User: How can a small helical binder hold on to a surface where greasy side chains lie among charged ones and exposed backbone, when every polar group it covers has to give up water? The target is a BRCT domain-containing protein from Mesangiospermae, possibly just one domain of it.

Target: MTEGSSPAKTFVGVRFLLLGFDPFDEHQVRSKLVDCGGEDVAYYSPNCTHVIVDKIVYDDPVCVAARNDAKTLVTALWVHHSFDVGLPIDPTSALLEAGDLFH

Starting minibinder: SKEEKLRKYKERLKEIIKLLKEGKKKEAAKKAKELVKELVEDGDSEILKEMLKELMKYINSEKIKNYMIYKIADYMKIALFIILRAQ

Here is the predicted structure of the unmutated complex.
Amino acid sequence: MTEGSSPAKTFVGVRFLLLGFDPFDEHQVRSKLVDCGGEDVAYYSPNCTHVIVDKIVYDDPVCVAARNDAKTLVTALWVHHSFDVGLPIDPTSALLEAGDLFH
Amino acid sequence: SKEEKLRKYKERLKEIIKLLKEGKKKEAAKKAKELVKELVEDGDSEILKEMLKELMKYINSEKIKNYMIYKIADYMKIALFIILRAQ
């Protein structure tokens, strides 16, 4: 028997936009977000809270725009780790832990 | 007109879908790039929203679960992100 509490509420309040993923990675990330309470916005709006990208590139127009709009800018690593822990982790911690990305 | 322009864009998307069904990936990719570039240059967020809806119909049909279709959707979302925040 698994632990009693479900991680199904991990992403409640997260209104996310996935950009730049290949289809396989996108599907895995979307499934975790939606299954745990996240809301997939079809396109950008003021209600969007998270812009989730395959790779953060400082000068990329998407990354620049997300920072300028004060949206939470994260990668799939944040999603996978938050899913595993059962609560949304600090986005900057996910970036620092990207040492295993090594590129 | 906006309706006429949208109709022409939808026909171009249908052509891309046909090329993908025929296995002509390189030709489909070239036409997809041209379509997305024109949609972005046009800058009409309502047209982009309608084109994304149309594209999702193809994705949901299961007849067209193709990498290119998902990439087109991704580019449209990126374009909408840039355009909508610039308004």
């Amino acid at each position: 028997m698994t632990e009693g509490s479900s991680p199904a509420k991990t992403f409640v309040g997260v209104r996310f936009l996935l950009l730049g993923f290949d289809p396989f990675d996108e599907h895995q990330v979307r499934s975790k977000l939606v299954d745990c309470g996240g809301e997939d916005v079809a396109y950008y709006s003021p209600n969007c809270t998270h812009v989730i990208v395959d790779k953060i590139v400082y000068d990329d127009p998407v990354c620049v725009a997300a920072r300028n709009d004060a949206k939470t800018l994260v990668t799939a690593l944040w999603v996978h780790h938050s899913f595993d822990v059962g609560l949304p982790i600090d986005p900057t911690s996910a970036l620092l832990e990207a040492g295993d990305l090594f590129h | 007109s906006k309706e006429e322009k949208l109709r022409k864009y939808k026909e171009r998307l249908k052509e891309i879908i046909k090329l993908l069904k025929e296995g002509k990936k390189k030709e489909a990719a070239k036409k997809a790039k041209e379509l997305v570039k024109e949609l972005v240059e046009d800058g009409d967020s309502e047209i982009l929203k309608e084109m994304l809806k149309e594209l999702m119909k193809y994705i949901n049909s299961e007849k067209i679960k193709n990498y290119m279709i998902y990439k087109i959707a991704d580019y449209m979302k990126i374009a909408l992100f840039i355009i909508l925040r610039a308004q």

Reply: It has to match shape while offering those polar groups new partners. All structures and binding changes here are computed predictions, not observations. The starting design has no reliable placement on the target. It is our initial template, meaning the best design so far, on which each step's swaps are made.

User: What do K77P and F81R do, in the binder's fourth helix?

Reply: They are expected to hurt, so the template stays. Neither version docks convincingly, leaving no contacts to explain why, though proline generally disrupts a helix.

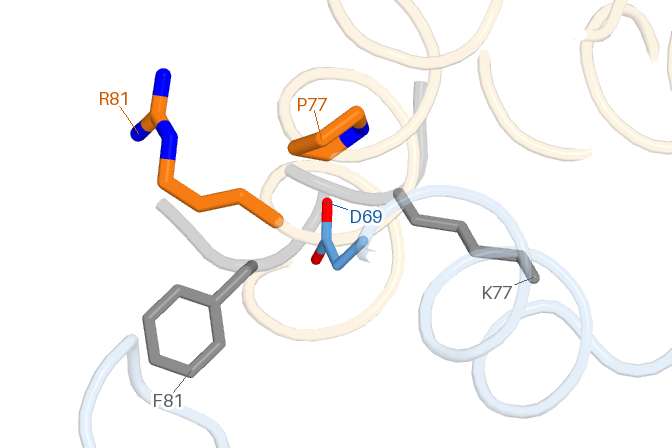
K77P and F81R near target Asp69, with the old binder laid onto the new pose, old side chains in gray, new ones in orange and the target's in blue. The close-ups each come from a single predicted structure, whose polar contacts are dashed; some don't hold up in repeat predictions, and the text doesn't count them.

User: And K49Q with I78R?

Reply: This step is expected to help and becomes the template. A definite pose emerges: Gln49, in the binder's third helix, rests against target Tyr43, while Arg78 forms a salt bridge with target Asp60 and leans on Val62. Arginine plausibly suits an acid beside a greasy patch, but either swap could contribute.

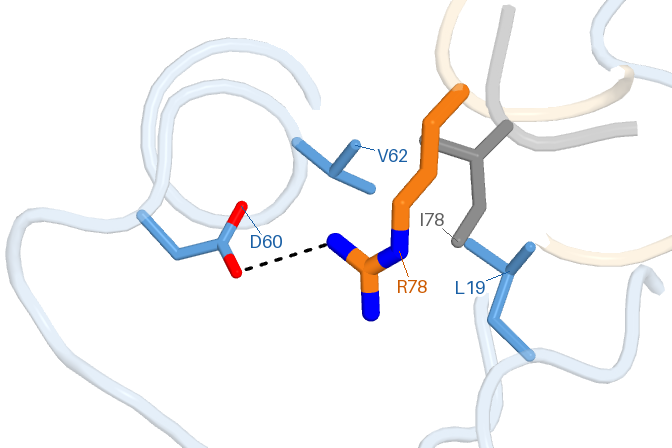
I78R with target Leu19, Asp60 and Val62.

User: What about M56E with R78I?

Reply: The pair is expected to hurt badly and is dropped. Binder Met56 only grazed target Arg30 and Ala42, whereas Arg78 held the bridge to Asp60. Now no dependable pose remains. Losing that bridge is a likely cause, although the new glutamate may share the blame.

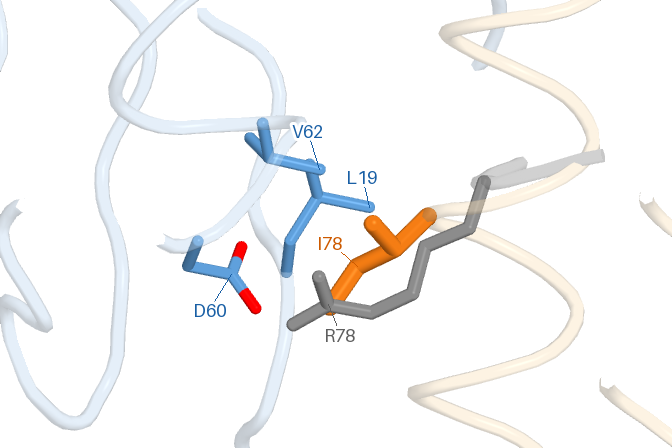
R78I with target Leu19, Asp60 and Val62.

User: How do Y67A and F81V fare?

Reply: Together they are expected to help, and both carry forward. Binder Tyr67 lay against target Asp22 and Pro23; alanine just brushes Pro23. Val81 keeps phenylalanine's contacts with target Tyr44 and Val62 but gives up Ala65. Smaller side chains may let the helix settle better, though the contacts alone do not explain the gain.

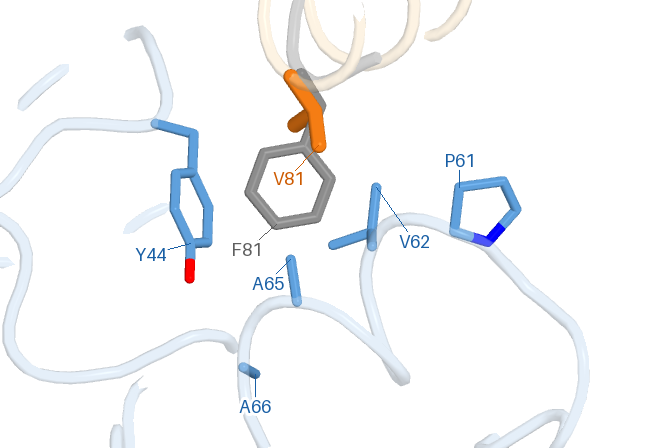
F81V among target Tyr44, Pro61, Val62 and Ala65.

User: What comes of K14E and N60Q?

Reply: They are expected to help, and join the template. Position 14, in the binder's first helix, has no lasting target contact either way. Asn60 packed against and hydrogen-bonded to target Arg30, while Gln60 merely skims Arg30 and Asp40. Nothing in these contacts accounts for the improvement.

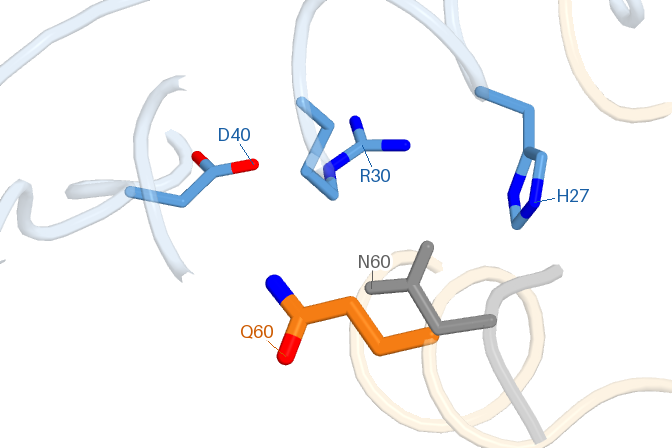
N60Q near target His27, Arg30 and Asp40.

User: And R78Y with R85E?

Reply: These swaps are expected to hurt severely, so neither is kept. Binder Arg78 paired with target Asp60, and Arg85 paired with target Asp69 while touching Ala65. The variant has no trustworthy pose, perhaps because it removes both positive partners and brings a negative charge toward those acids.

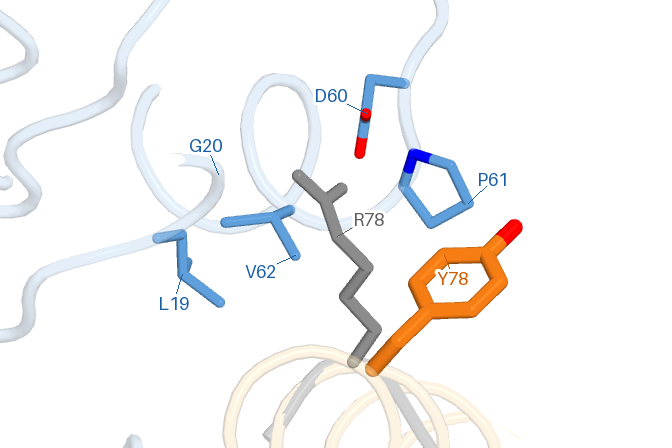
R78Y laid onto the earlier pose, beside target Leu19, Asp60, Pro61 and Val62.

User: What about Q60E and K77R?

Reply: They are expected to hurt a great deal, and the template stands. Binder Lys77 lay across target Leu17 and Leu19 and hydrogen-bonded to the Leu18 backbone, near the like charge of Arg30. Arginine keeps all this, adding contact with target Ala42 and a salt bridge to Glu26. However, binder Glu60 loses its light touch on the target, and Met56 comes off Ala42. The bulkier arginine may displace its neighbors; an added salt bridge does not guarantee a better design.

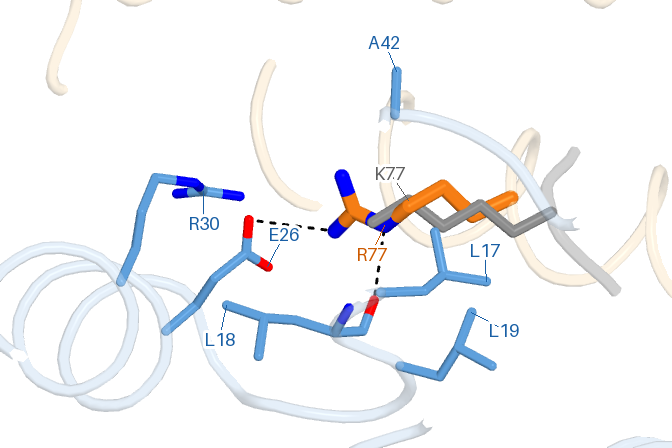
K77R with target Leu17, Leu18, Leu19, Glu26, Arg30 and Ala42.

User: What does M56T do alone?

Reply: It is expected to help, and threonine is retained. Like methionine, it sits against target Ala42. Elsewhere, binder Leu52 gains contact with target Tyr43, and binder Arg78 with target Leu19. The shorter side chain probably allows both helices to sit more snugly.

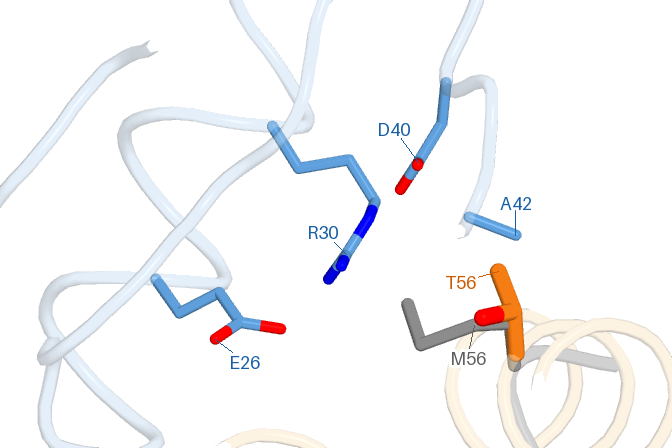
M56T beside target Glu26, Arg30, Asp40 and Ala42.

User: How about L80S with V81R?

Reply: This step is expected to hurt greatly and is discarded. Binder Leu80 covered target Tyr43, and Val81 nestled against Tyr44 and Val62; afterward the binder cannot be placed with confidence. A long, charged residue seems ill suited to valine's greasy spot, though serine also takes away packing.

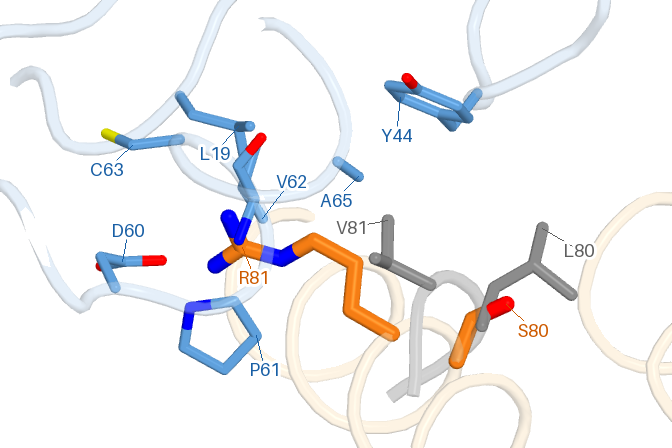
L80S and V81R laid onto the earlier pose, near target Tyr44, Pro61 and Val62.

User: And E38D with Y75D?

Reply: The combination is expected to help, making a new template. Neither position, in the binder's second and fourth helices respectively, steadily touches the target before or after. Yet binder Asp74 now meets target Leu19, and Val81 reaches target Pro61, suggesting an indirect adjustment of the fit.

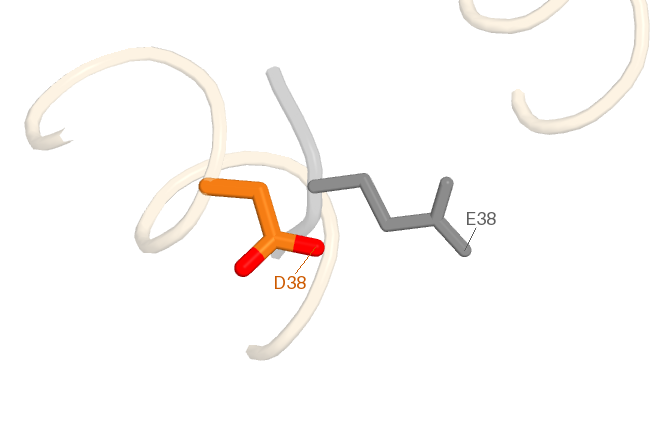
E38D, with no target residue close enough to draw.

User: What happens with A67Q, V81R and R85I?

Reply: They are expected to hurt sharply, and none survives. Binder Ala67 rested on target Pro23, Val81 fitted against Tyr44, Pro61 and Val62, and Arg85 had only glancing contacts around Ala65. The variant lacks a credible pose. Every step containing Arg81 has fared poorly, which casts suspicion on it without isolating it.

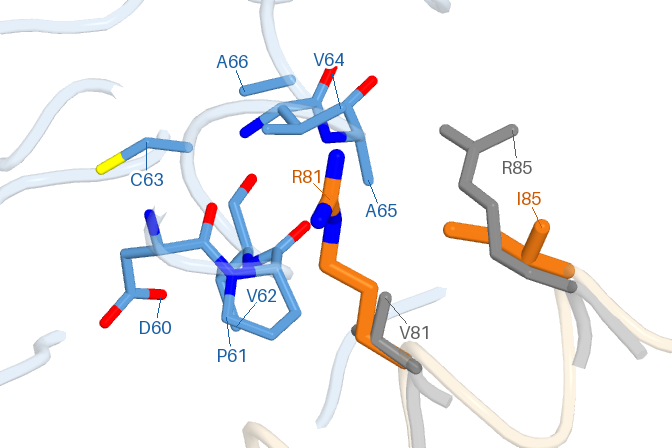
V81R and R85I laid onto the earlier pose, near target Pro61, Val62, Val64 and Ala65.

User: What about V36I, K37E and L80N?

Reply: As a group they are expected to help, and all enter the template. Binder positions 36 and 37 make no steady target contact in either form. Asn80 exchanges leucine's packing on target Tyr43 for a hydrogen bond to the Tyr44 backbone, while binder Arg78 slips off target Leu19. Satisfying a backbone group may outweigh the lost packing, but the other swaps could matter too.

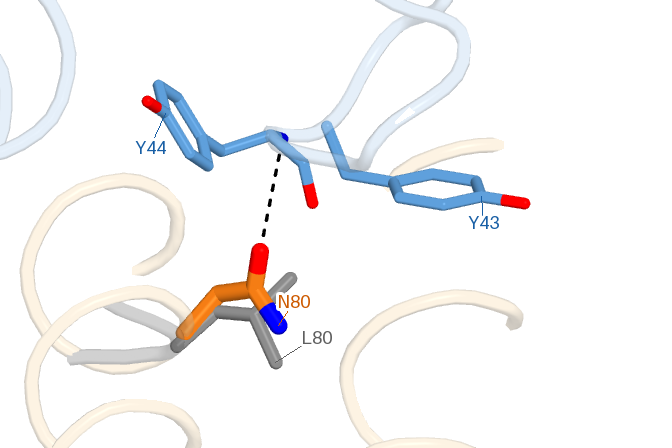
L80N beside target Tyr43 and Tyr44.

User: And D74R by itself?

Reply: That swap is expected to hurt heavily, so aspartate stays. Asp74 touched target Leu19 and hydrogen-bonded to the Gly20 backbone. Arginine keeps only the Leu19 contact, the pose shifts, and binder Ile82 leaves target Pro61. This spot apparently calls for a short hydrogen-bond acceptor, and arginine is a long donor.

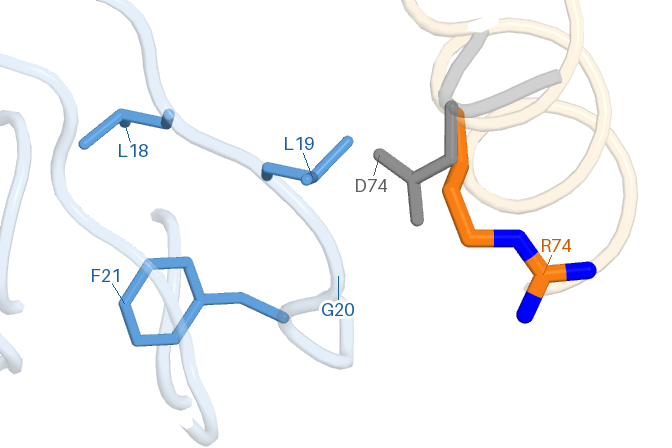
D74R with target Leu18, Leu19, Gly20 and Phe21.

User: How do V81A and L84Y compare?

Reply: They are expected to make little difference, and the template is unchanged. Ala81 keeps target Pro61 and Val62 but loses Tyr44. Where Leu84 hardly reached Tyr44, tyrosine lies along target Tyr44, Ser45 and Pro46 and hydrogen-bonds to Asp69. Binder Asn80 also settles against Tyr44. Gains and losses may cancel.

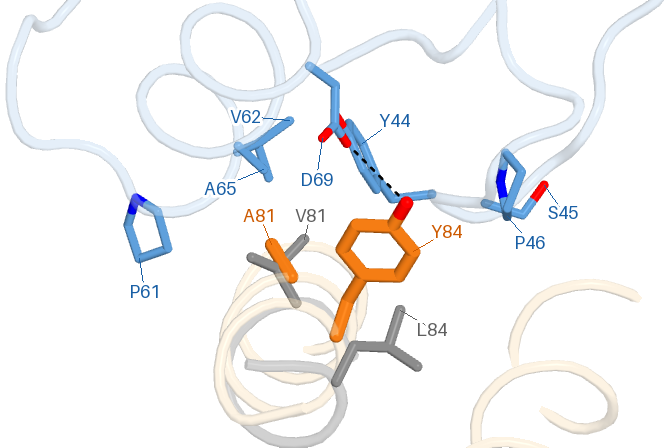
V81A and L84Y with target Tyr44, Ser45, Pro46, Pro61, Val62 and Asp69.

User: What of Y70F with R78K?

Reply: These are expected to hurt and are set aside. Phe70 preserves tyrosine's packing on target Pro23 and Glu26. Lys78 still bridges to target Asp60, but packs against Leu19 instead of Asp60 and Pro61. Arginine's shape may matter beyond its charge, or the missing tyrosine hydroxyl may count.

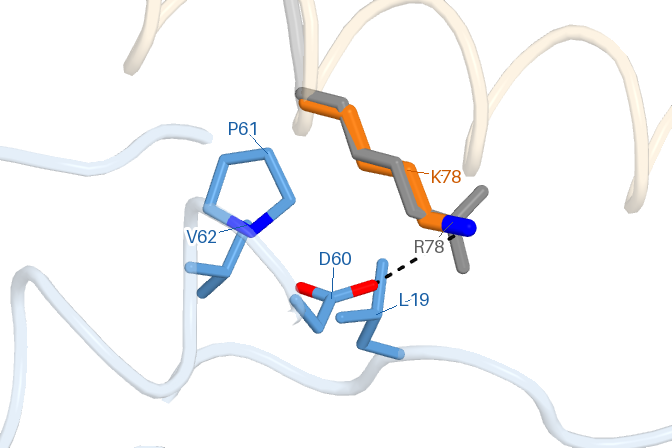
R78K with target Leu19, Asp60, Pro61 and Val62.

User: And L52V with K53R?

Reply: The step is expected to hurt, so the template holds. Binder Leu52 and Lys53 both pressed on target Tyr43. Val52 contacts Ala42 instead, and Arg53 scarcely reaches that alanine. Binder Leu84 gains target Tyr44, but Val81 and Ile82 lose Pro61. Releasing Tyr43 may unsettle the neighboring helix.

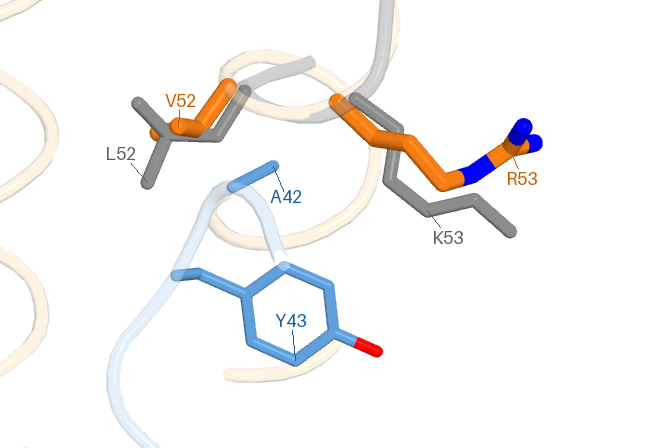
L52V and K53R beside target Ala42 and Tyr43.

User: Which design comes out best, and what does this target want?

Reply: The best is the template formed by V36I, K37E and L80N, which also carries K14E, E38D, K49Q, M56T, N60Q, Y67A, Y75D, I78R and F81V. It is predicted to bind far better than the start, with a confidently modelled interface.

Final design: SKEEKLRKYKERLEEIIKLLKEGKKKEAAKKAKELIEDLVEDGDSEILQEMLKELTKYIQSEKIKNAMIYKIADDMKRANVIILRAQ

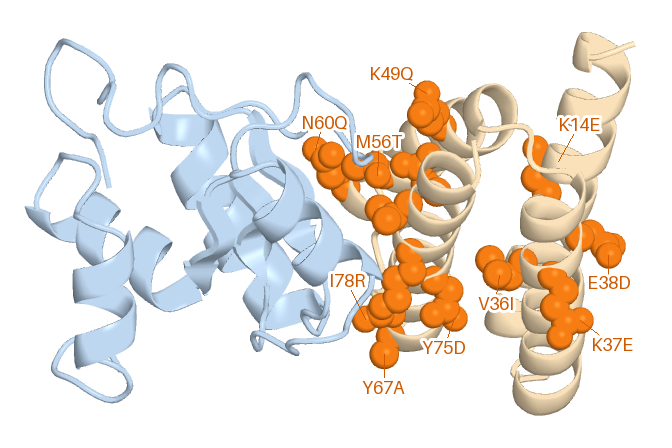
The whole final complex, with the target pale blue, the binder pale orange and side chains that differ from the start as orange spheres.

The predictions favor an interface carried by the binder's fourth helix, with polar tips that meet target backbone: Asp74 at Gly20, Lys77 at Leu18 and Asn80 at Tyr44. They also favor Arg78 against target Asp60, and a compact hydrophobic residue such as Val81 against target Tyr44, Pro61 and Val62. Binder Ile82 adds to the cover on Pro61, while Ala67 and Tyr70 rest on target Pro23. From the third helix, Gln49, Leu52 and Lys53 gather around target Tyr43, and a short Thr56 fits against Ala42.

The clearest thing to avoid is arginine at binder position 74, since that swap, like the favorable M56T, occurs alone. With less certainty, because the swaps come in groups, the predictions disfavor arginine at 81, proline or arginine at 77, replacing Arg78, and taking the third helix's packing away from target Tyr43.